Designing a small helical binder for DndE

The site on the DNA sulfur modification protein DndE poses a mixed chemical problem. Its helices and loops present aliphatic and aromatic side chains, which are favorable to bury, alongside charged and polar groups, which need a partner when they lose their water. A binder has to accommodate both while keeping its own fold. All structures and binding outcomes here are computed predictions, not measurements, and only experiments could confirm them.

The target sequence is: MTLNKLHNTTIVSTELTHSRIKKLATKIGVSEDIISRLALGISIREGPVSDEWVPTKFNDEIIPESINSGKSLKGKTLFKNELALWMVLLSNKEGKMDSIEAARRKFILHWERGVEIITKEDNGEDWINLIASLYSPQDSQ

The starting binder, a 78-residue minibinder with three helices, is: SGAREEIGKLFADIKDYAYSVNNVDSGAIAEILDLFARILTAIEIALESPDLDPEQERQLDKVIRSLEDRFKKLRRSQ

A model of the two together, with the target as the first chain:
């Protein structure tokens, strides 16, 4: 698989995920690529994602009218210089990717599912503590 | 096994730091969160990838060293 192609590709989310990313980035005070990278890691750690997975809009969620497209994110921005390691991580959880298109689709699904996980778990607690707990390898209890 | 121990200690140190900070600026929050995102990648690789090729091992080692350096700089700036 030619990894350079993923760096040069653009992934595009749903409008719902775009709205969620913007709200999270604004609330925390960080850039949207950091939110996206956090989300990607959280979702892949959760395990495989169904090819049919779609985000679920919560009852009180409103997509602002200013959001009229999905979020576009370049692979270079998302993966930075660690794309090869992101591919190892994805393959560990999903199995070997048959193509760049398959990997791209799985990264989009994990991106959107990770954003939903963060959005769902946000209960007004301190964001650093929330994210630290979501990333914790807490299987030793 | 050495990498696993290094990453585990780094994660624990960053977690302890994150729980102890109050009134951090948005730059510090962004750095902590990006460190967590990158550490998750390193941790999962170290725990679940027994057969990395030499280039993948070099990249992982480079990431670990970069994360340690970034954390050291973060602690000094606070």
């Amino acid at each position: 698989m030619t990894l350079n192609k993923l760096h040069n590709t653009t992934i595009v989310s749903t409008e719902l995920t775009h709205s969620r990313i913007k709200k999270l980035a604004t609330k925390i005070g960080v850039s949207e690529d950091i939110i996206s990278r956090l989300a990607l890691g959280i979702s892949i750690r959760e395990g495989p994602v169904s090819d049919e997975w779609v985000p679920t809009k919560f009852n009180d969620e409103i997509i602002p009218e200013s959001i009229n497209s999905g979020k576009s994110l370049k692979g270079k921005t998302l993966f930075k210089n660690e794309l090869a390691l992101w591919m190892v991580l994805l393959s560990n959880k999903e199995g070997k990717m048959d193509s760049i298109e398959a990997a791209r689709r799985k990264f989009i699904l994990h991106w959107e599912r990770g954003v939903e996980i963060i959005t769902k778990e946000d209960n007004g607690e301190d964001w650093i503590n929330l994210i630290a707990s979501l990333y914790s390898p807490q299987d030793s209890q | 096994s050495g990498a696993r121990e290094e990453i585990g200690k780094l994660f624990a140190d960053i977690k302890d730091y994150a729980y102890s900070v109050n009134n951090v600026d948005s730059g510090a929050i962004a750095e902590i969160l990006d460190l967590f995102a990158r550490i998750l990648t390193a941790i999962e690789i170290a725990l679940e990838s027994p057969d990395l090729d030499p280039e993948q091992e070099r990249q992982l080692d480079k990431v670990i060293r970069s994360l340690e350096d970034r954390f050291k700089k973060l602690r000094r700036s606070q």

Each mutant is made from the best design so far, called the template, and compared with it. Substitutions are always in the binder.

Leu40, in the binder's second helix, rests against the target's Gly41, Arg45 and Tyr135. Would Leu40Asn be expected to raise or lower binding? Lower it, most likely. The model finds no reliable placement for this mutant. Perhaps the starting interface depends on the nonpolar cover that leucine gives and a small amide cannot. Leucine stays.

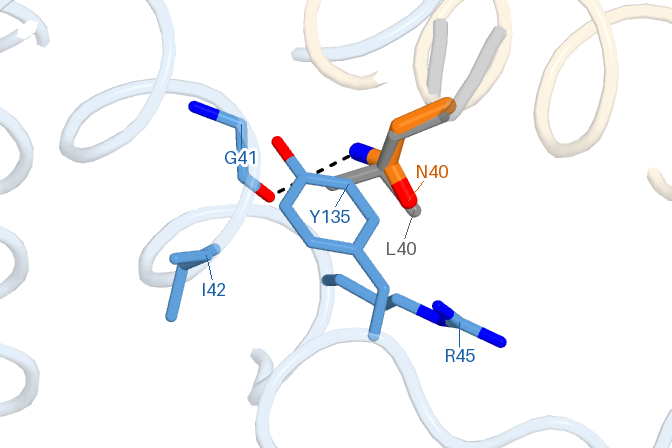
Leu40Asn beside the target's Gly41, Ile42, Arg45 and Tyr135, with the old side chain gray, the new one orange and target residues blue. Throughout, dashed lines are the polar contacts of just the one model drawn; only those that persist from model to model count as bonds in the text.

Ile45, further along that helix, touches the target's Leu85 and Val88. If the Ile45Thr mutant were built, would it outbind the template? Probably not; it is predicted to fall short. Its position on the target becomes uncertain. Threonine is smaller and carries a hydroxyl, a plausible mismatch for these oily neighbors.

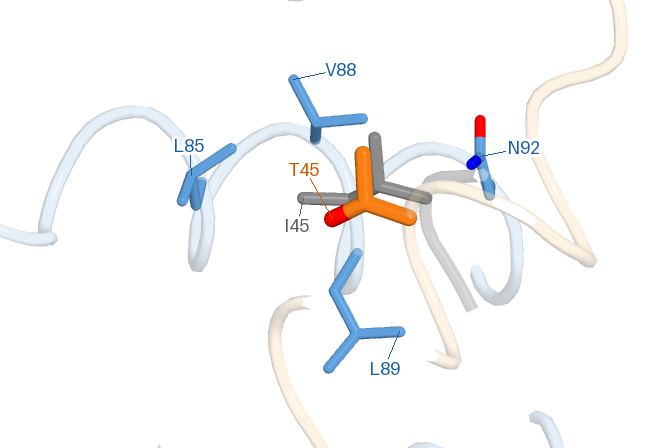
Ile45Thr with the target's Leu85, Val88, Leu89 and Asn92.

In the second helix, Ile29 grazes the target's Ile28 and Val30, and Ala30 meets Val30; in the third, Gln56 touches the target's Val88. Is Ile29Arg + Ala30Asn + Gln56His predicted to bind worse than the template? No, better. Arg29 hydrogen bonds to the backbone of the target's Ile28 and lies against Ile28, Val30 and Trp127. Asn30 hydrogen bonds to the target's Ser31, backbone included, and touches Val30 and Ile34, while His56 keeps the Val88 contact. The new polar bonds may anchor this end of the helix, but no single substitution can be credited. All three enter the template.

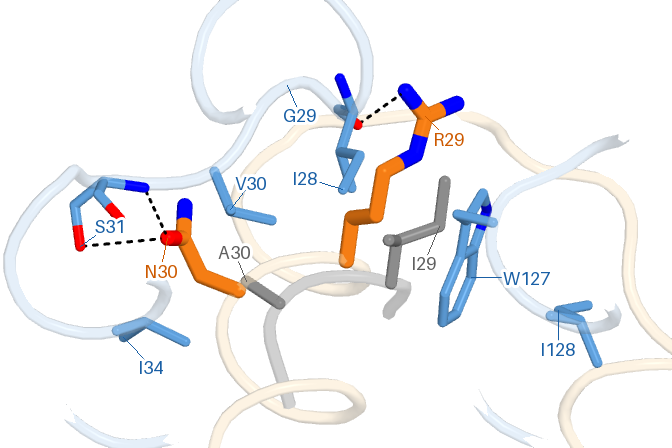
Ile29Arg + Ala30Asn near the target's Ile28, Gly29, Val30, Ser31, Ile34, Trp127 and Ile128.

The binder's Arg29 now spans the target's Ile28, Val30 and Trp127. Does Arg29Met reduce the predicted hold on the target? Yes, it does. Methionine touches the target's Val30 and Ile128 but loses Trp127 and the backbone hydrogen bond to Ile28. Length alone seems insufficient without arginine's hydrogen-bonding tip.

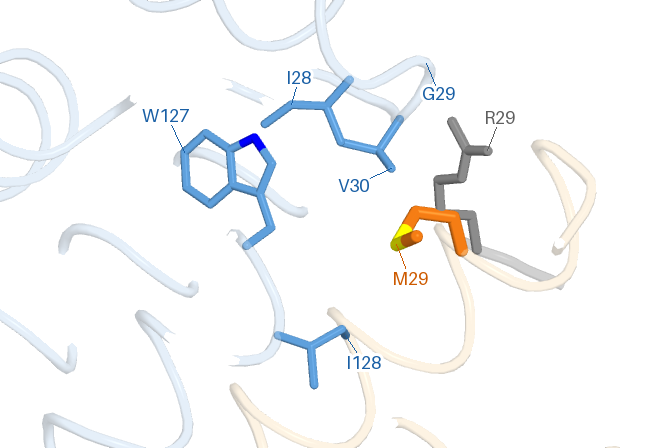
Arg29Met among the target's Ile28, Gly29, Val30, Trp127 and Ile128.

Ile39, in the second helix, makes no lasting contact with the target. Does Ile39Val compromise binding? Yes, it is predicted to weaken. Valine makes no lasting contact either, though the binder's Leu33 loses touch with the target's Ile34. Direct contacts do not explain this; altered packing within the binder is one possibility.

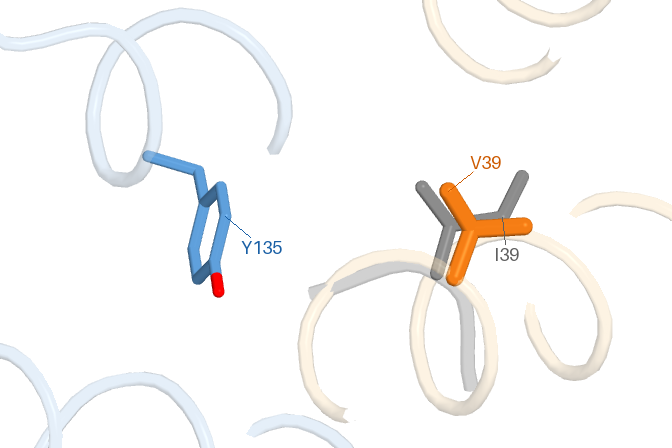
Ile39Val with the target's Tyr135.

Phe11, in the first helix, leans on the target's Tyr135. In the second, Asp34 touches the target's Ile34 and forms a salt bridge with Arg37, and Phe36 meets Ile131. Should Phe11Leu + Asp34Gly + Phe36Ile raise or lower binding? Lower it greatly, by the prediction. No dependable complex emerges. Two aromatic rings and a charge disappear, and glycine can loosen a helix, so the cause cannot be singled out.

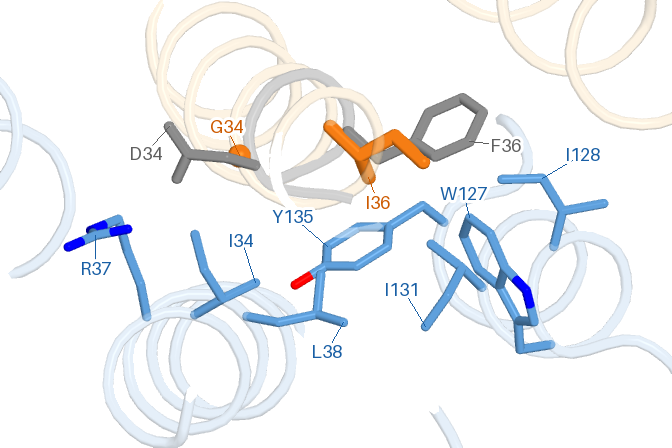
Phe36Ile + Asp34Gly with the target's Ile34, Arg37, Leu38, Trp127, Ile128, Ile131 and Tyr135.

In the present template, Leu40 contacts the target's Gly41, Ile42, Arg45 and Tyr135. Would a Leu40Pro mutant beat the template? Probably not; they are predicted to be about even. Proline keeps only Tyr135, while the binder's Ile45 regains a contact with the target's Val88. Since proline usually strains a helix, the tolerance is surprising, and it suggests that this template does not need all of leucine's packing. The template is unchanged.

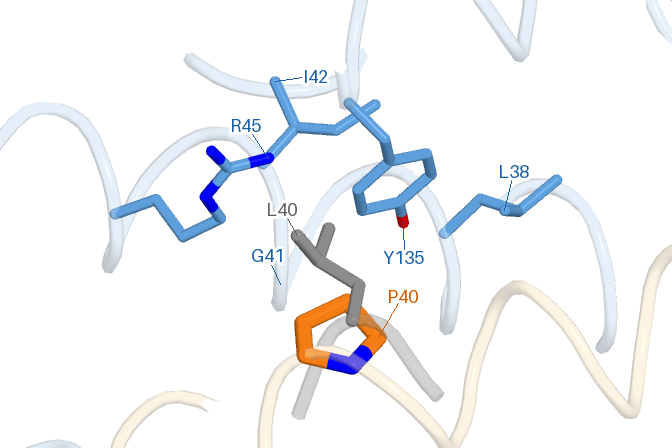
Leu40Pro with the target's Leu38, Gly41, Ile42, Arg45 and Tyr135.

Ile32, in the second helix, touches the target's Trp127. Ile43 in that helix and Leu60 in the third only brush the target's Tyr135 and Leu85, respectively. Is Ile32Val + Ile43Val + Leu60Lys expected to be worse at binding? Yes, it is. The mutant cannot be placed with confidence. Trimming two nonpolar side chains and adding charge at a third may disturb the binder's core as well as its interface.

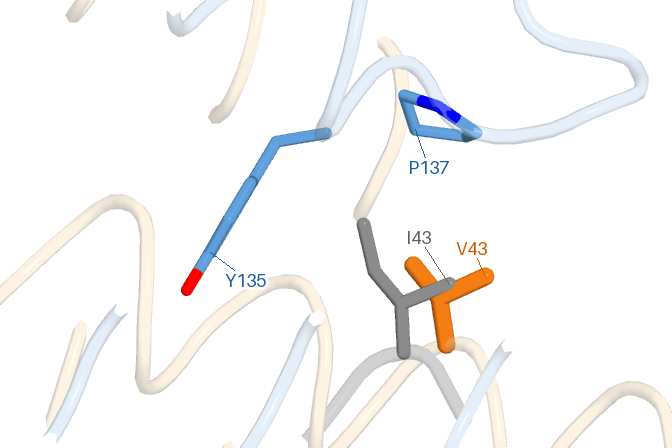
Ile43Val with the target's Tyr135 and Pro137.

In the first helix, Phe11 meets the target's Tyr135 and Lys15 skims Ala132; in the third, Gln59 touches the target's Leu85. Does Phe11Met + Lys15Pro + Gln59Val weaken the modelled hold? Yes, severely. The binding arrangement is left unresolved. Proline could break the first helix and the lost ring could matter, but these effects are not separated.

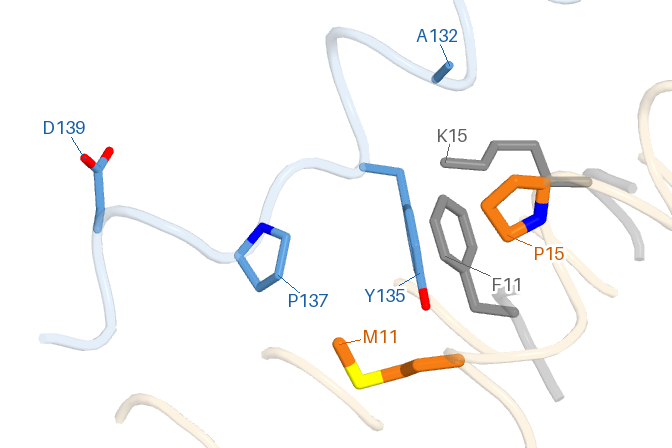
Phe11Met + Lys15Pro with the target's Ala132, Tyr135, Pro137 and Asp139.

The binder's Asp34 sits against the target's Ile34 and pairs with its Arg37. Does Asp34Tyr compromise predicted binding? Yes, badly. The model no longer settles on a complex. A bulky neutral ring cannot form the salt bridge and may crowd the site, suggesting that a compact acid suits this position.

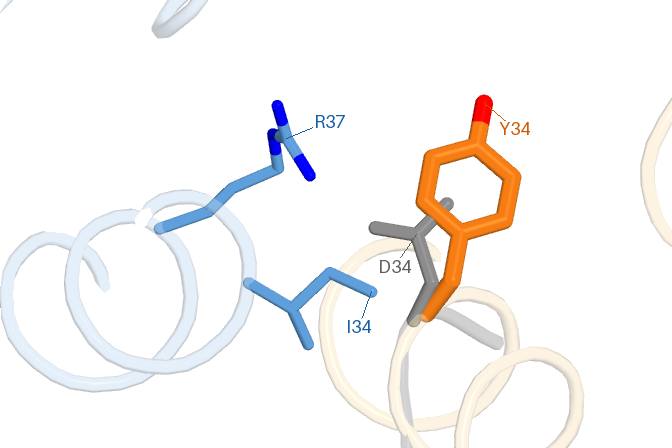
Asp34Tyr, laid onto the earlier design's pose, with the target's Ile34 and Arg37.

Leu40 still lies against the target's Gly41, Ile42, Arg45 and Tyr135. On this template, would Leu40Asn be expected to raise or lower binding? Raise it, and by a wide margin. Asparagine keeps Tyr135 and hydrogen bonds to the target's Arg45. Elsewhere, the binder's Ser26 gains a hydrogen bond to the backbone of the target's Gly29, and its Tyr19 meets Ala132. The same substitution hurt the starting design, so its value seems to depend on the changes at binder positions 29, 30 and 56. Perhaps they steady the complex enough for a polar bond to repay the lost packing. Asn40 is carried forward.

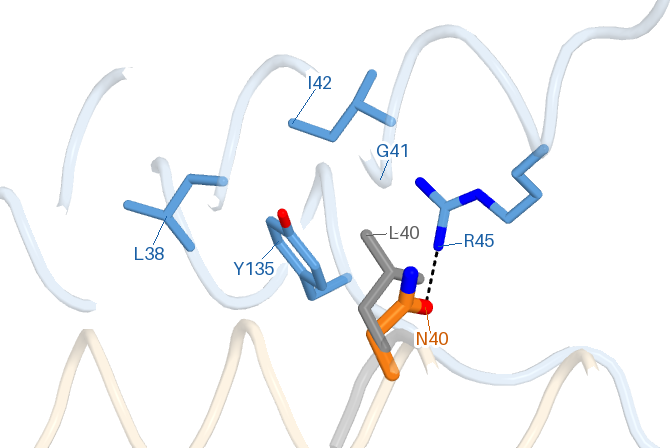
Leu40Asn with the target's Leu38, Gly41, Ile42, Arg45 and Tyr135.

Val24, in a binder loop, grazes the target's Trp127. In the second helix, Leu33 nestles among the target's Val30, Leu38, Trp127 and Ile131, and Asp34 pairs with Arg37. If built, would Val24Arg + Leu33Tyr + Asp34Glu beat the template? Probably not; it is predicted to fall far short. Arg24 finds no steady partner, Glu34 keeps the salt bridge, and Tyr33 adds the target's Ile28 and Ile128, hydrogen bonding to the latter's backbone. Yet the binder's Arg29 and Ile32 lose Trp127, and Ser26 loses its hydrogen bond. The larger side chains may gain contacts by displacing their neighbors.

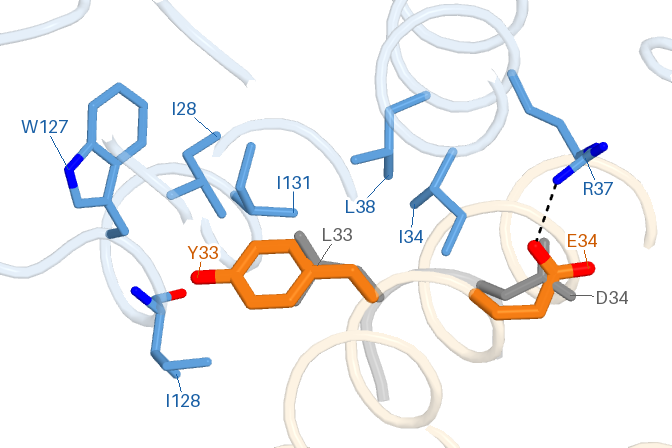
Leu33Tyr + Asp34Glu with the target's Ile28, Ile34, Arg37, Leu38, Trp127, Ile128 and Ile131.

Glu48, at the end of the second helix, forms a salt bridge with the target's Lys93. Is Glu48Ala worse in predicted binding? Yes, it is worse. Alanine touches the target's Asn92, but a methyl contact apparently cannot replace the charge pair.

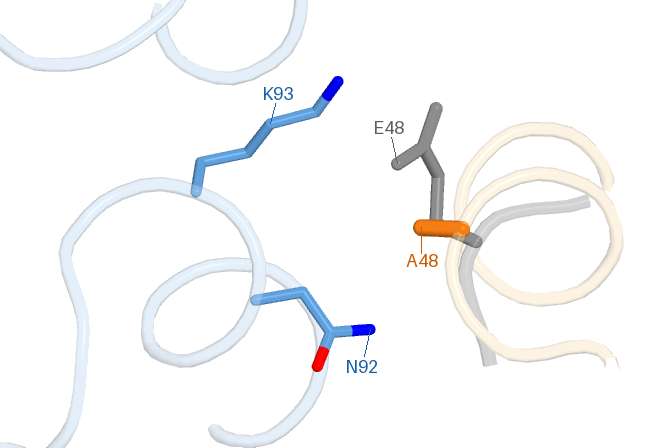
Glu48Ala with the target's Asn92 and Lys93.

Tyr19, in the first helix, touches the target's Ile128 and Ala132 and hydrogen bonds to Asn129. The binder's Arg29 bonds to the target's Ile28 backbone, and Leu33 fills the patch around Leu38 and Trp127. Does Tyr19Leu + Arg29Val + Leu33Ala reduce the computed hold? Yes, it loosens. Leu19 touches the target's Ile128 and Asn129, Val29 keeps only Trp127, and Ala33 only Val30. Lost hydrogen bonds and thinner packing probably both contribute.

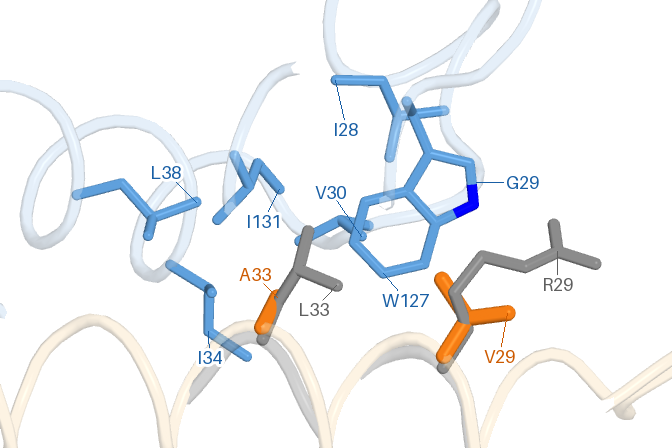
Leu33Ala + Arg29Val with the target's Ile28, Gly29, Val30, Ile34, Leu38, Trp127 and Ile131.

His56, in the third helix, rests on the target's Val88. Does His56Gly compromise binding? Yes, a large loss is predicted. Glycine has no lasting target contact, and the binder's Gln59 also leaves the target's Leu85. Glutamine and histidine both reached Val88, so the likely cost is the missing side chain, together with a more flexible helix.

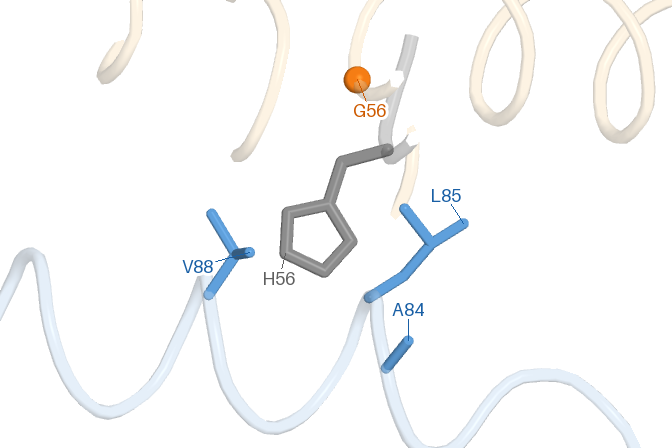
His56Gly with the target's Ala84, Leu85 and Val88.

Thr41, midway along the second helix, touches the target's Leu89. Should Thr41Leu raise or lower predicted binding? Raise it, most likely. Leucine reaches the target's Glu82, Leu85 and Trp86 as well as Leu89, apparently filling a mostly nonpolar space that threonine left open. Leu41 joins the template.

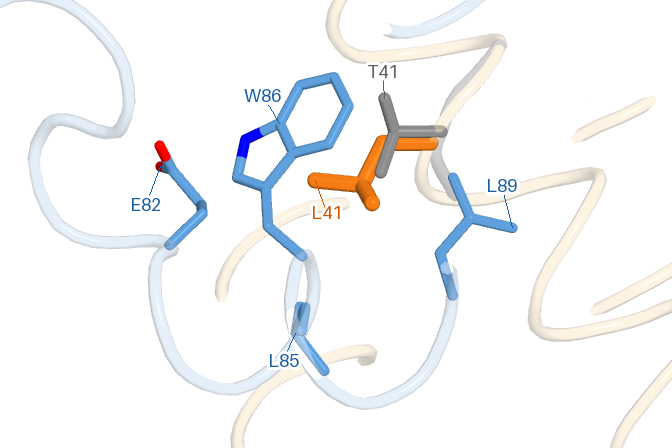
Thr41Leu with the target's Glu82, Leu85, Trp86 and Leu89.

Ser26, early in the second helix, hydrogen bonds to the backbone of the target's Gly29. Would a Ser26Lys mutant outbind the template? Probably not; the predictions are about level. Lysine lies against the target's Gly29 and Val30, and the binder's Arg29 takes up a bond to the Gly29 backbone, which may compensate. Serine stays.

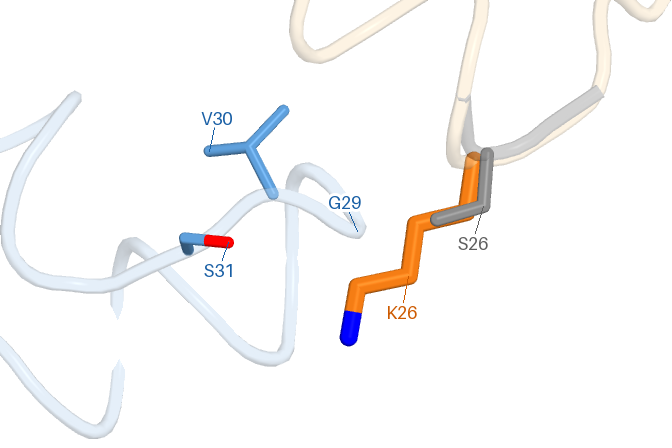
Ser26Lys with the target's Gly29, Val30 and Ser31.

Ala37, in the second helix, faces the target's Arg37 and Leu38. Is Ala37Leu predicted to bind worse? No, it is roughly equivalent. Leucine adds the target's Trp86 and Tyr135, but the binder's Leu41 loses Trp86. The two leucines may compete for the same space, and alanine is kept.

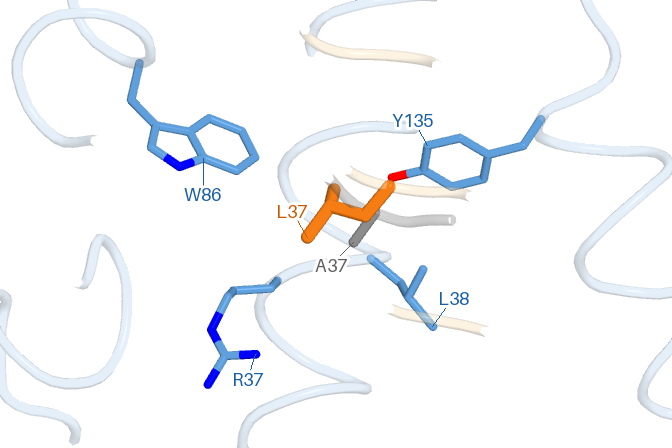
Ala37Leu with the target's Arg37, Leu38, Trp86 and Tyr135.

Arg4, in the first helix, makes only glancing contact with the target's Asp139. Does Arg4Glu reduce the expected hold? No, it is essentially unaffected. Glutamate has no steady target partner, so this position is probably too peripheral for its charge to matter. Arginine stays.

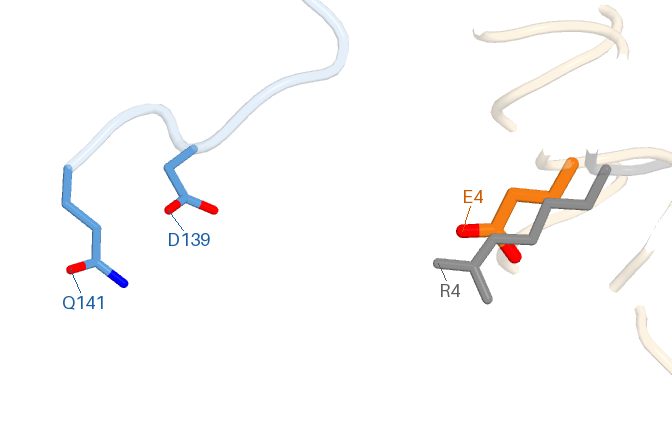
Arg4Glu with the target's Asp139 and Gln141.

The best design overall carries Ile29Arg + Ala30Asn + Leu40Asn + Thr41Leu + Gln56His. It is predicted to bind far better than the starting binder, with a confidently modelled interface.

Its sequence is: SGAREEIGKLFADIKDYAYSVNNVDSGARNEILDLFARINLAIEIALESPDLDPEHERQLDKVIRSLEDRFKKLRRSQ

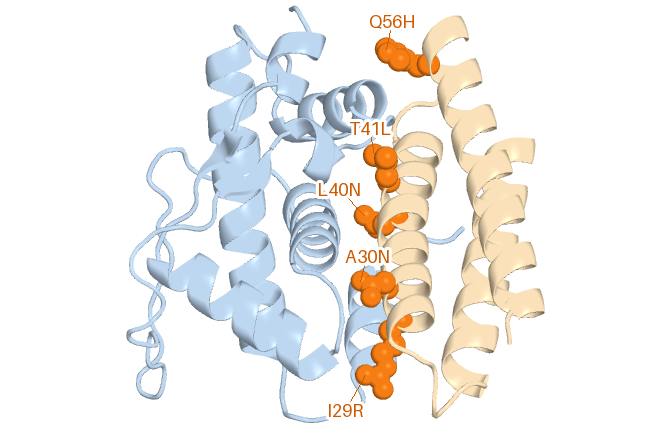
The final complex, with the target pale blue, the binder pale orange and the side chains that differ from the start as orange spheres.

The predictions favor a binder whose second helix carries most of the interface. They favor nonpolar Leu41 and Ile45 lying across the target's Leu85, Trp86, Val88 and Leu89, with His56 supporting from the third helix. The binder's Leu33, Phe36 and Phe11 cover the surface from the target's Leu38 and Trp127 to Tyr135, though they were only changed in combinations.

Among polar positions, the predictions favor Asp34 opposite the target's Arg37, Glu48 opposite its Lys93, and Arg29 reaching its Ile28 backbone, accompanied by Asn30 at the target's Ser31. Asn40 is favored once Arg29, Asn30 and His56 are present, although its hydrogen bond to the target's Arg45 does not persist in the final model. Binder positions 4, 26 and 37 tolerate the substitutions tried. The predictions argue against removing those salt bridges, putting glycine at 56, shrinking Ile39 or Ile45, and adding bulk that gains contacts at its neighbors' expense.